The starting design is a 120-residue nanobody set against an LpdD-like chaperone-like domain-containing protein from Bacillales. Every structure and binding outcome described here comes from computational prediction, with nothing measured.

Target sequence: MSIRPIRIRLRAVPMGDDLALLISGGREHIGAVATAYREGDGVKVETHVLPGHREGELAAETARLAALSLNCTVTVAMGIHQDEATREEIDHIVGTVRRLVEKELGRRGFRDAESRS

Starting nanobody: QVQLVESGGGLVQPGGSLRLSCAASGFTISSYYMTWVRQAPGKGPEWIAVIIPMGPIARTDSTKGRFTISRDNAKNTLYLQMTSLKPEDTALYYCAKLSTTGNFLSIDYRGPGTQVTVSS

Folding the sequences together gives this model.
């Protein structure tokens, strides 16, 4: 199976102790927004998916993971578009987003501690 | 029946290391969010680290990279490797299984915890 390449970018924008994550691929836009925050002993996620867009679950997963990992409020804005994406291409996009998020979260927690020297 | 049993705590001097274990039964740990939480005297619970189902590991920055979460799926066991321990790390440490209800992810079950005391 052929997988068409797609460039996916993650930008992290601090807001005090909190964070905004902007994730885009293909033609840049906003398809979904998700905000995760602590409530009691858990994390609540509020998601808004614009009509005709399917990034909602991935945006919510990303926000939840980041809020858990960084112990802060995280808003994710996500817009990834690839015309007529196959199942395999969607899986590749999801995997790429997850890898970018893991790298960003690891850099913040893990790298900051080691780079202080 | 779901059970989580922590072990590996104890008294340790500053700068020391400990490895905490959390043995799980009644469910498969790789299928759920799992976390380590600590409860120090006079403070609210603090989430130390989280691992997501079947995917990448995540953690908080509260320990500044001194603690590492991991799991062994064959033993159905979660670990917390603690290094460079400080007196402020003194707390009851427990592991927890998370579940979602609607848009809310929260602790579904926790273990009784294992005490870590960092003191001269």
């Amino acid at each position: 199976m052929s997988i068409r390449p797609i460039r996916i970018r993650l930008r992290a924008v601090p807001m005090g102790d909190d964070l905004a994550l902007l994730i885009s691929g293909g033609r840049e836009h906003i398809g979904a927004v998700a905000t995760a925050y602590r409530e009691g002993d858990g994390v609540k996620v509020e998601t808004h998916v614009l009509p005709g867009h399917r990034e909602g679950e991935l945006a919510a997963e990303t926000a939840r993971l980041a809020a858990l990992s960084l112990n802060c409020t995280v808003t994710v804005a996500m817009g990834i578009h690839q015309d007529e994406a196959t199942r395999e291409e969607i899986d590749h996009i999801v995997g790429t987003v997850r890898r970018l998020v893991e790298k960003e979260l690891g850099r913040r927690g893990f790298r900051d501690a080691e780079s202080r020297s | 029946q779901v059970q989580l049993v922590e072990s590996g705590g104890g008294l340790v001097q500053p700068g020391g290391s400990l490895r905490l274990s959390c043995a799980a039964s009644g469910f498969t740990i790789s299928s759920y969010y799992m976390t380590w939480v600590r409860q120090a005297p006079g403070k609210g619970p603090e989430w130390i680290a989280v691992i997501i189902p079947m995917g990448p590991i995540a953690r908080t920055d509260s320990t500044k990279g001194r603690f590492t979460i991991s799991r062994d799926n064959a033993k159905n066991t979660l670990y917390l490797q603690m290094t460079s321990l400080k007196p402020e790390d003194t707390a009851l440490y427990y592991c927890a299984k998370l579940s979602t209800t609607g848009n809310f992810l929260s602790i579904d079950y926790r273990g009784p915890g294992t005490q870590v005391t960092v003191s001269s």

Numbering runs sequentially along each chain, not by an antibody scheme. The nanobody's CDR3 loop lies along a target strand: Asn103 and Leu105 form backbone hydrogen bonds with target Val45 and Val43, while Phe104 covers target Glu39, Gly42, Val43 and Lys44. On a neighbouring target helix, binder Tyr33 and Leu105 meet Arg64, Ile52 meets Leu65, Trp47 and Val50 meet Leu68, and Thr60 meets Ser69. Each trial is compared with the working design, the best one so far.

## Trial 1: position 104

Phe104→Tyr adds a hydroxyl to the CDR3 ring lying over target Glu39 and Gly42 through Lys44. The variant is more likely to bind, by the model, and becomes the working design.

Tyrosine keeps those contacts and hydrogen-bonds to the backbone of Glu39 and Gly42, which probably explains the gain. The pose shifts: binder Ile52 reaches target Glu61 and binder Met54 bonds to target Arg98, while binder Thr60 and Asn103 leave Ser69 and Lys44, respectively.

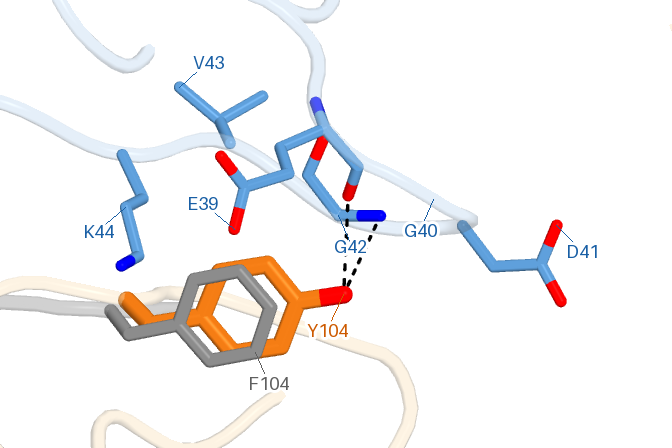
Phe104→Tyr beside target Glu39 through Lys44, with the old side chain gray, the new one orange and the target's residues blue. In every panel, a dashed line is a polar contact in that particular model; the text goes by what most predictions agree on, which may be fewer bonds.

## Trial 2: positions 57, 59 and 105

Ile57→Thr + Arg59→Asn + Leu105→Arg changes two CDR2 residues that graze target Glu102, and the leucine that bonds to target Val43 and leans on Arg64. The model finds binding far less likely.

No reliable pose emerges. A positive charge beside Arg64 may be repelled, but the three swaps cannot be separated.

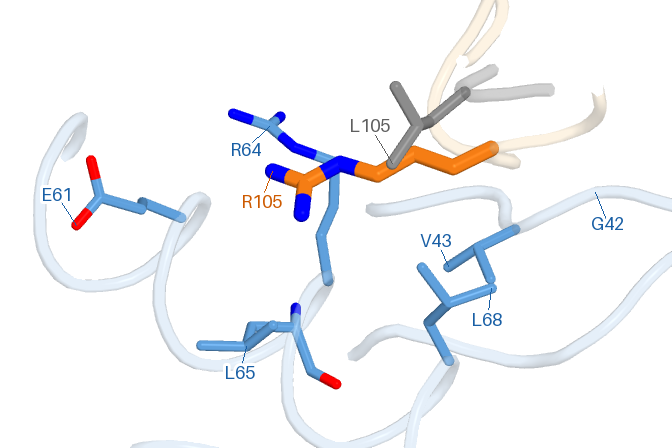
Leu105→Arg, laid onto the earlier pose, with target Val43, Arg64 and Leu68.

## Trial 3: position 33

Tyr33→Glu replaces the CDR1 ring that hydrogen-bonds to target Arg64. By the model, this variant is far less likely to bind.

It cannot be placed with confidence. Although glutamate could in principle pair with arginine, it probably lacks the reach and flat surface that tyrosine offers here.

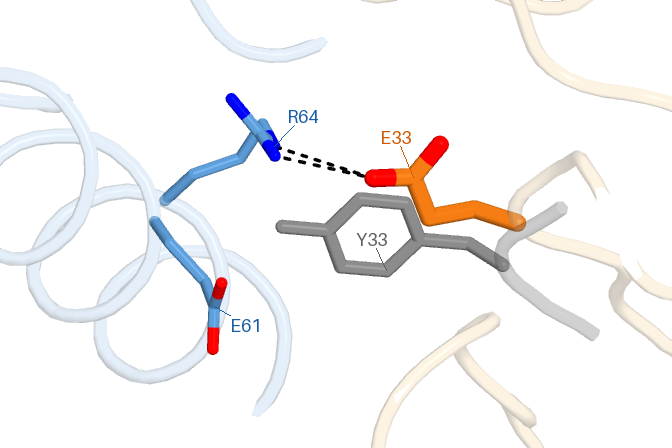
Tyr33→Glu with target Glu61 and Arg64.

## Trial 4: positions 56, 58 and 103

In Pro56→Trp + Ala58→Asn + Asn103→Met, the outgoing proline touches target Arg98, the alanine touches Leu65, and the asparagine bonds to Val45 and Glu46. Binding becomes much less likely in the model.

The complex has no dependable arrangement. Larger side chains may crowd CDR2 against the target's helices, though no single swap can be blamed.

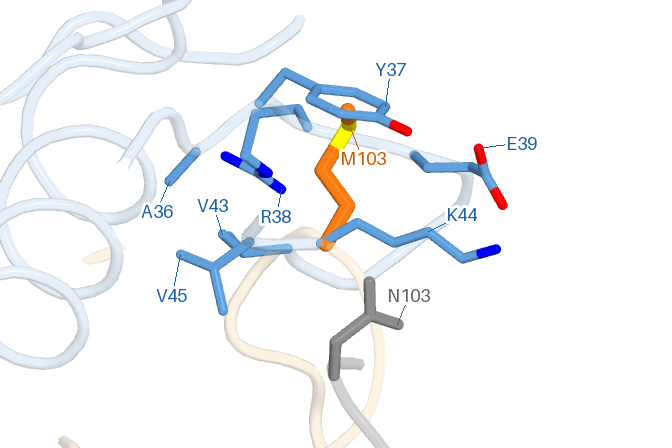
Asn103→Met, overlaid on the earlier pose, with target Ala36 through Glu39 and Val43 through Val45.

## Trial 5: positions 57, 98 and 106

Ile57→Val + Leu98→Arg + Ser106→Gly alters residues with only faint contacts, respectively to target Glu102, to Leu68, and to Asp41 and Gly42. The model rates the result far less likely to bind.

Its placement is uncertain, and such light contacts do not explain the drop. A charge near hydrophobic Leu68, or a looser CDR3, could contribute.

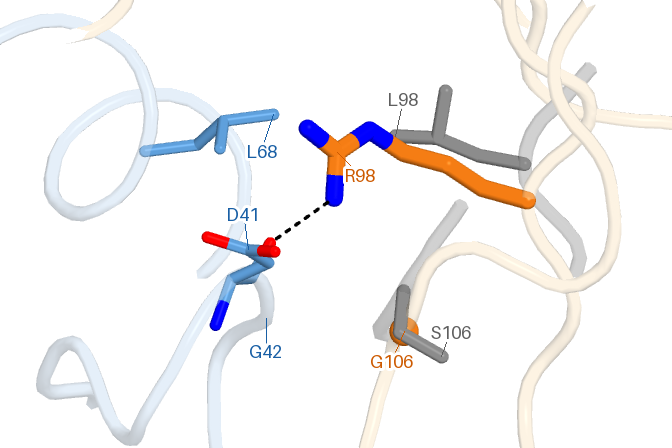
Leu98→Arg + Ser106→Gly with target Asp41, Gly42 and Leu68.

## Trial 6: positions 52, 54 and 103

Ile52→Ala + Met54→Gly + Asn103→Asp trims CDR2 and adds a charge to CDR3. The isoleucine contacts target Glu61, Leu65 and Arg98, the methionine has a backbone hydrogen bond to Arg98, and the asparagine bonds to Val45 and Glu46. This combination is more likely to bind, by the model, and all three swaps carry forward.

Ala52 and Gly54 only skim the target. In a shifted pose, binder Pro56 gains target Leu65, and binder Ala58 and Arg59 gain Ser69, although binder Leu105 leaves Arg64. Asp103 keeps the backbone pairing with Val45 and touches Lys44, but sits near the like charge of Glu46. Smaller side chains may let CDR2 settle against the helix; the credit belongs to the set.

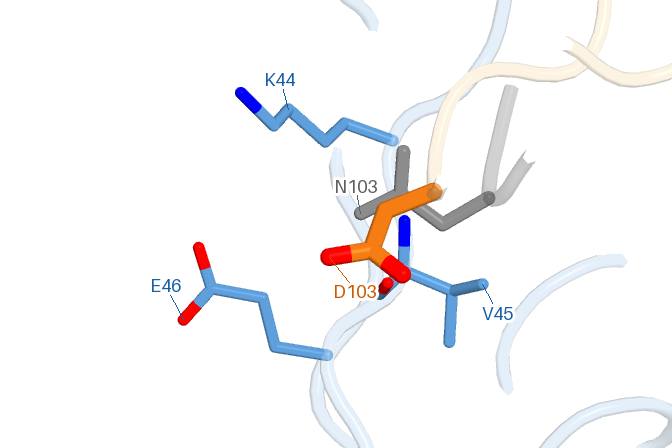
Asn103→Asp with target Lys44, Val45 and Glu46.

## Trial 7: positions 54, 55 and 105

Gly54→Glu + Gly55→Lys + Leu105→Ile replaces two glycines that brush target Arg98 and Glu102, and the leucine paired with target Val43. The modelled chance of binding falls sharply.

Neither new charge finds a lasting partner. Ile105 keeps the backbone bond and contacts target Val43, Arg64 and Leu68, but the pose moves and CDR2 loses its recent gains at Leu65 and Ser69. The glycines may permit a turn that CDR2 needs.

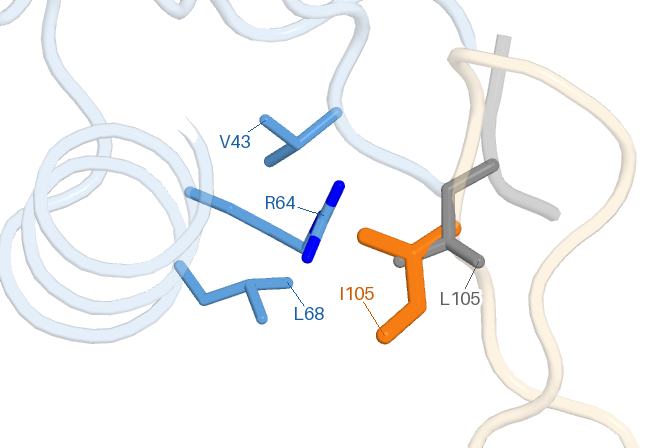
Leu105→Ile with target Val43, Arg64 and Leu68.

## Trial 8: positions 33, 57 and 103

Tyr33→Trp + Ile57→Val + Asp103→Pro involves the ring against target Arg64, a backbone bond to target Glu102, and the backbone pairing with target Val45. According to the model, the variant is far less likely to bind.

No convincing complex forms. Proline has no backbone NH and could disrupt the strand pairing, though the other swaps may also matter.

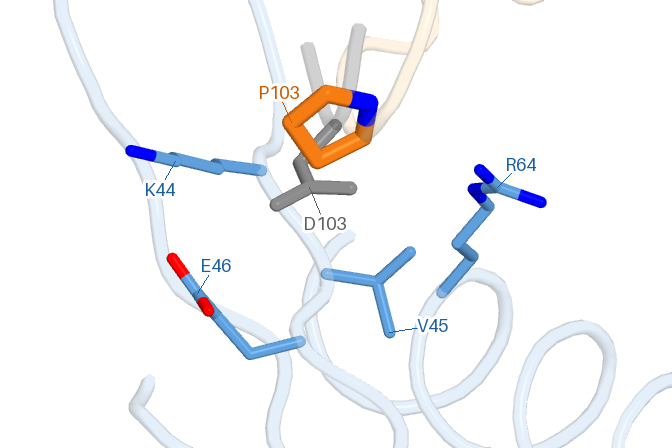
Asp103→Pro with target Lys44, Val45, Glu46 and Arg64.

## Trial 9: position 33

Tyr33→Ala removes the ring resting against target Arg64. That makes binding far less likely, by the model.

The nanobody has no trustworthy pose. Together with the glutamate result, this suggests that tyrosine's broad contact with Arg64 anchors the interface.

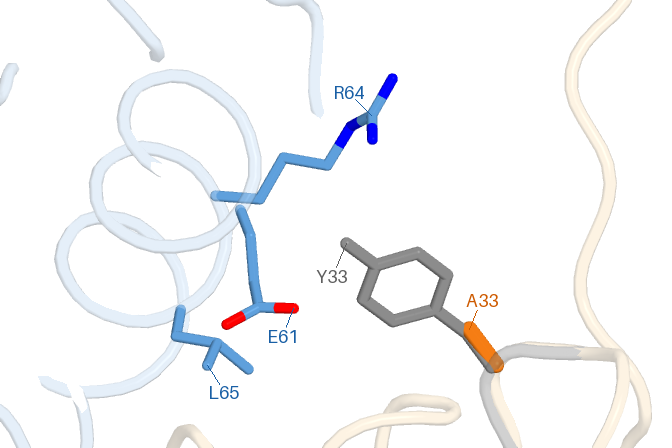
Tyr33→Ala, laid onto the earlier pose, with target Glu61, Arg64 and Leu65.

## Trial 10: position 58

Ala58→Val enlarges a CDR2 side chain tucked against target Leu65 and Ser69. The model judges this design less likely to bind.

Valine keeps both contacts and reaches the target's Leu105, while binder Trp47 and Val50 gain target Phe110. However, binder Arg59 loses its backbone bond to Ser69, and the binder's Glu46 approaches target Asp112, a like charge. These polar costs may outweigh the added packing.

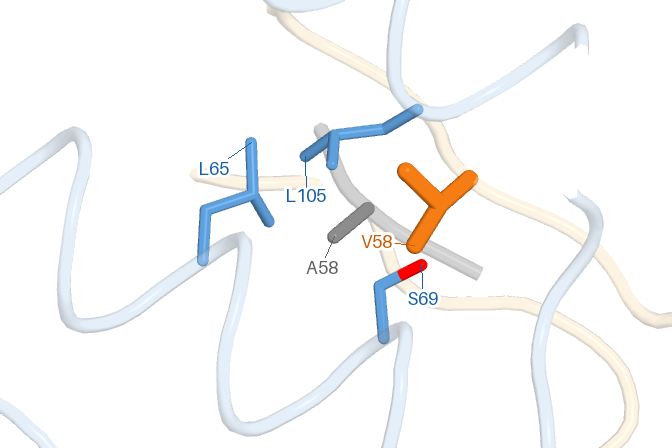
Ala58→Val with target Leu65, Ser69 and Leu105.

## Trial 11: positions 56, 103 and 106

Pro56→Tyr + Asp103→Pro + Ser106→Asn replaces a proline nestled among target Glu61, Leu65 and Arg98, the aspartate paired with Val45, and a serine grazing Gly42. Predicted binding is much less likely.

No pose is secure enough to interpret. Proline at 103 is again a suspect, but so is a bulky ring at 56.

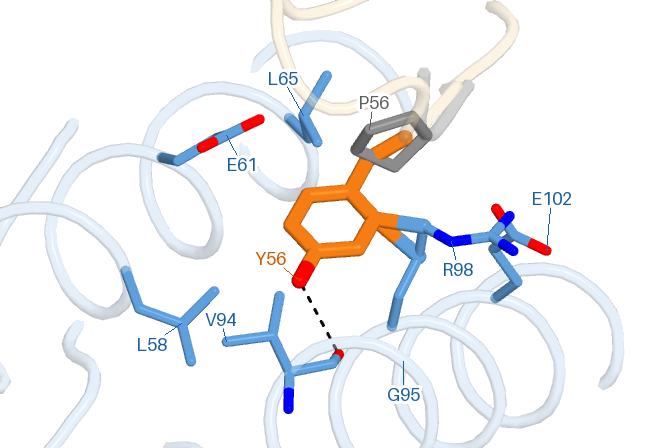
Pro56→Tyr with target residues including Glu61, Leu65, Arg98 and Glu102.

## Trial 12: position 105

Leu105→Phe puts a ring on the binder residue whose backbone pairs with target Val43. By the model, the nanobody is now far less likely to bind.

The backbone bond survives and the ring touches target Arg64 and Leu68, but binder Pro56 and Asp103 lose their packing against Leu65 and Val45. The larger side chain may prop the interface apart.

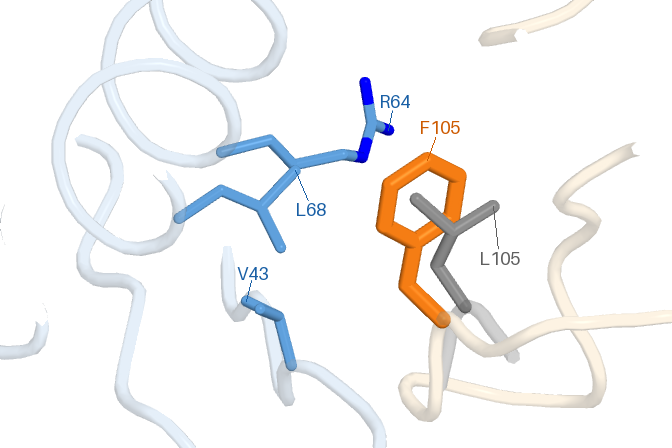
Leu105→Phe with target Val43, Arg64 and Leu68.

## Trial 13: position 103

Asp103→Gly removes a side chain that lies against target Lys44 and Val45, close to Glu46. Binding is more likely, by the model, so glycine joins the working design.

The backbone bond to Val45 remains. Binder Trp47 gains target Gly42, and binder Thr100 and Leu105 close on Arg64. Relief of the repulsion with Glu46, and perhaps a closer fit for CDR3, would explain the improvement.

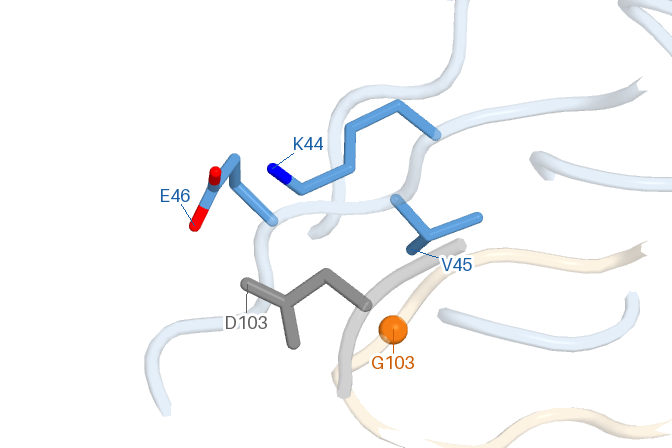
Asp103→Gly with target Lys44, Val45 and Glu46.

## Trial 14: positions 52, 58 and 105

Ala52→Asp + Ala58→Ser + Leu105→Val changes the residues touching, in turn, target Glu61, Leu65 and Ser69, and Val43 and Arg64. The model makes this variant far less likely to bind.

Its position on the target is unresolved. Aspartate could repel Glu61, and valine may fall short of Arg64, but neither effect is isolated.

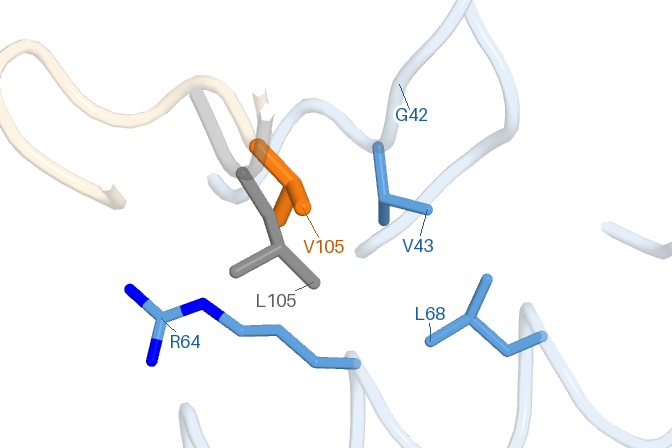
Leu105→Val, overlaid on the earlier pose, with target Gly42, Val43, Arg64 and Leu68.

## Trial 15: positions 100, 104 and 105

Thr100→Leu + Tyr104→Arg + Leu105→Ile alters two CDR3 contacts with target Arg64, along with the ring bonded to target Glu39 and Gly42. The predicted likelihood of binding drops steeply.

No credible pose remains. Losing tyrosine's ring and hydroxyl is a plausible cause, though the other swaps may share responsibility.

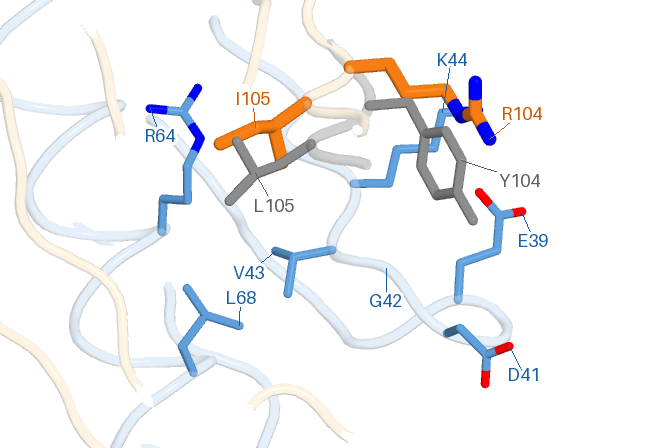
Tyr104→Arg + Leu105→Ile with target Glu39, Asp41 through Lys44, Arg64 and Leu68.

## Trial 16: position 103

Gly103→Tyr adds a large side chain where the binder holds target Val45 through backbone alone. The result is far less likely to bind, by the model.

Tyrosine keeps that bond and lies against target Val45 and Glu46, and binder Asp61 reaches target Gly109. Yet binder Tyr33 loses its hydrogen bond to Arg64, Thr100 leaves that arginine, and Trp47 leaves Gly42. The ring appears to gain local contact at the expense of the wider fit.

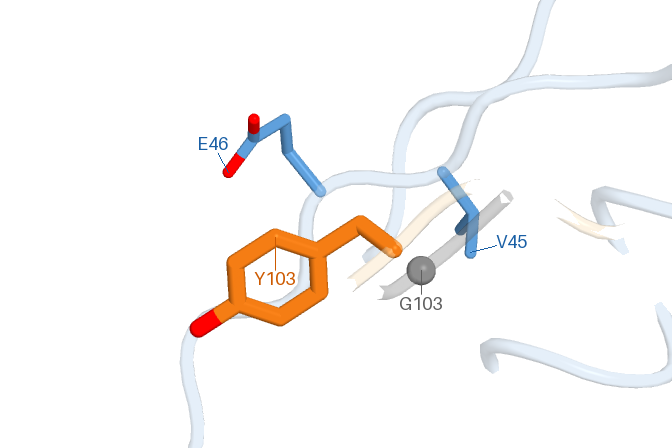
Gly103→Tyr with target Val45 and Glu46.

## The resulting design

The best design overall comes from trial 13 and carries Ile52→Ala + Met54→Gly + Asn103→Gly + Phe104→Tyr. By the model, it is far more likely to bind than the start, and its interface is predicted with confidence.

Final nanobody: QVQLVESGGGLVQPGGSLRLSCAASGFTISSYYMTWVRQAPGKGPEWIAVIAPGGPIARTDSTKGRFTISRDNAKNTLYLQMTSLKPEDTALYYCAKLSTTGGYLSIDYRGPGTQVTVSS

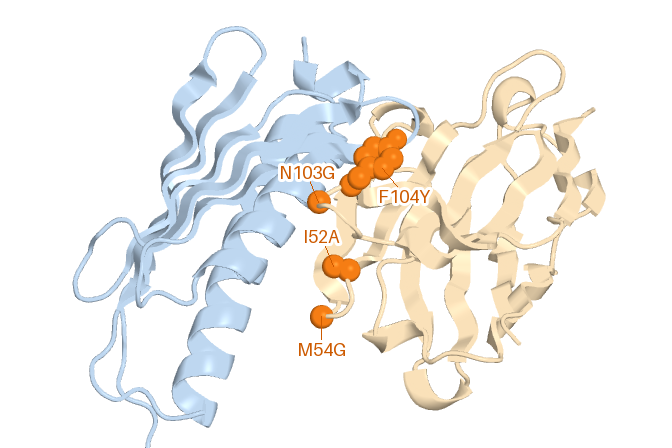
The whole final complex, with the target pale blue, the binder pale orange and side chains that differ from the start as orange spheres.

The predictions favor a binder that holds the target's strand and helix together. Along the strand, binder positions 103 and 105 pair through their backbones with target Val45 and Val43. Glycine does best of the residues tried at 103, ahead of acidic aspartate and bulky tyrosine. Position 104 favors tyrosine, which adds hydrogen bonds to the target backbone at Glu39 and Gly42. At 105, leucine beats phenylalanine; the other replacements appear only in unfavorable combinations.

On the helix, the predictions favor surrounding target Arg64 with binder Tyr33, Thr100 and Leu105, and covering target Leu68 with hydrophobic Trp47 and Val50, although those two are never varied. They also favor a compact CDR2, with Ala52, Pro56 and Ala58 fitting against target Glu61, Leu65 and Ser69, and glycines at 54 and 55. Much of that CDR2 evidence comes from combined swaps.

The changes to avoid are stripping the ring from binder position 33, placing an acid beside target Glu46, and adding bulk at binder positions 58, 103 or 105. At each of those three, a larger side chain gains contacts of its own while others are lost, and predicted binding becomes less likely.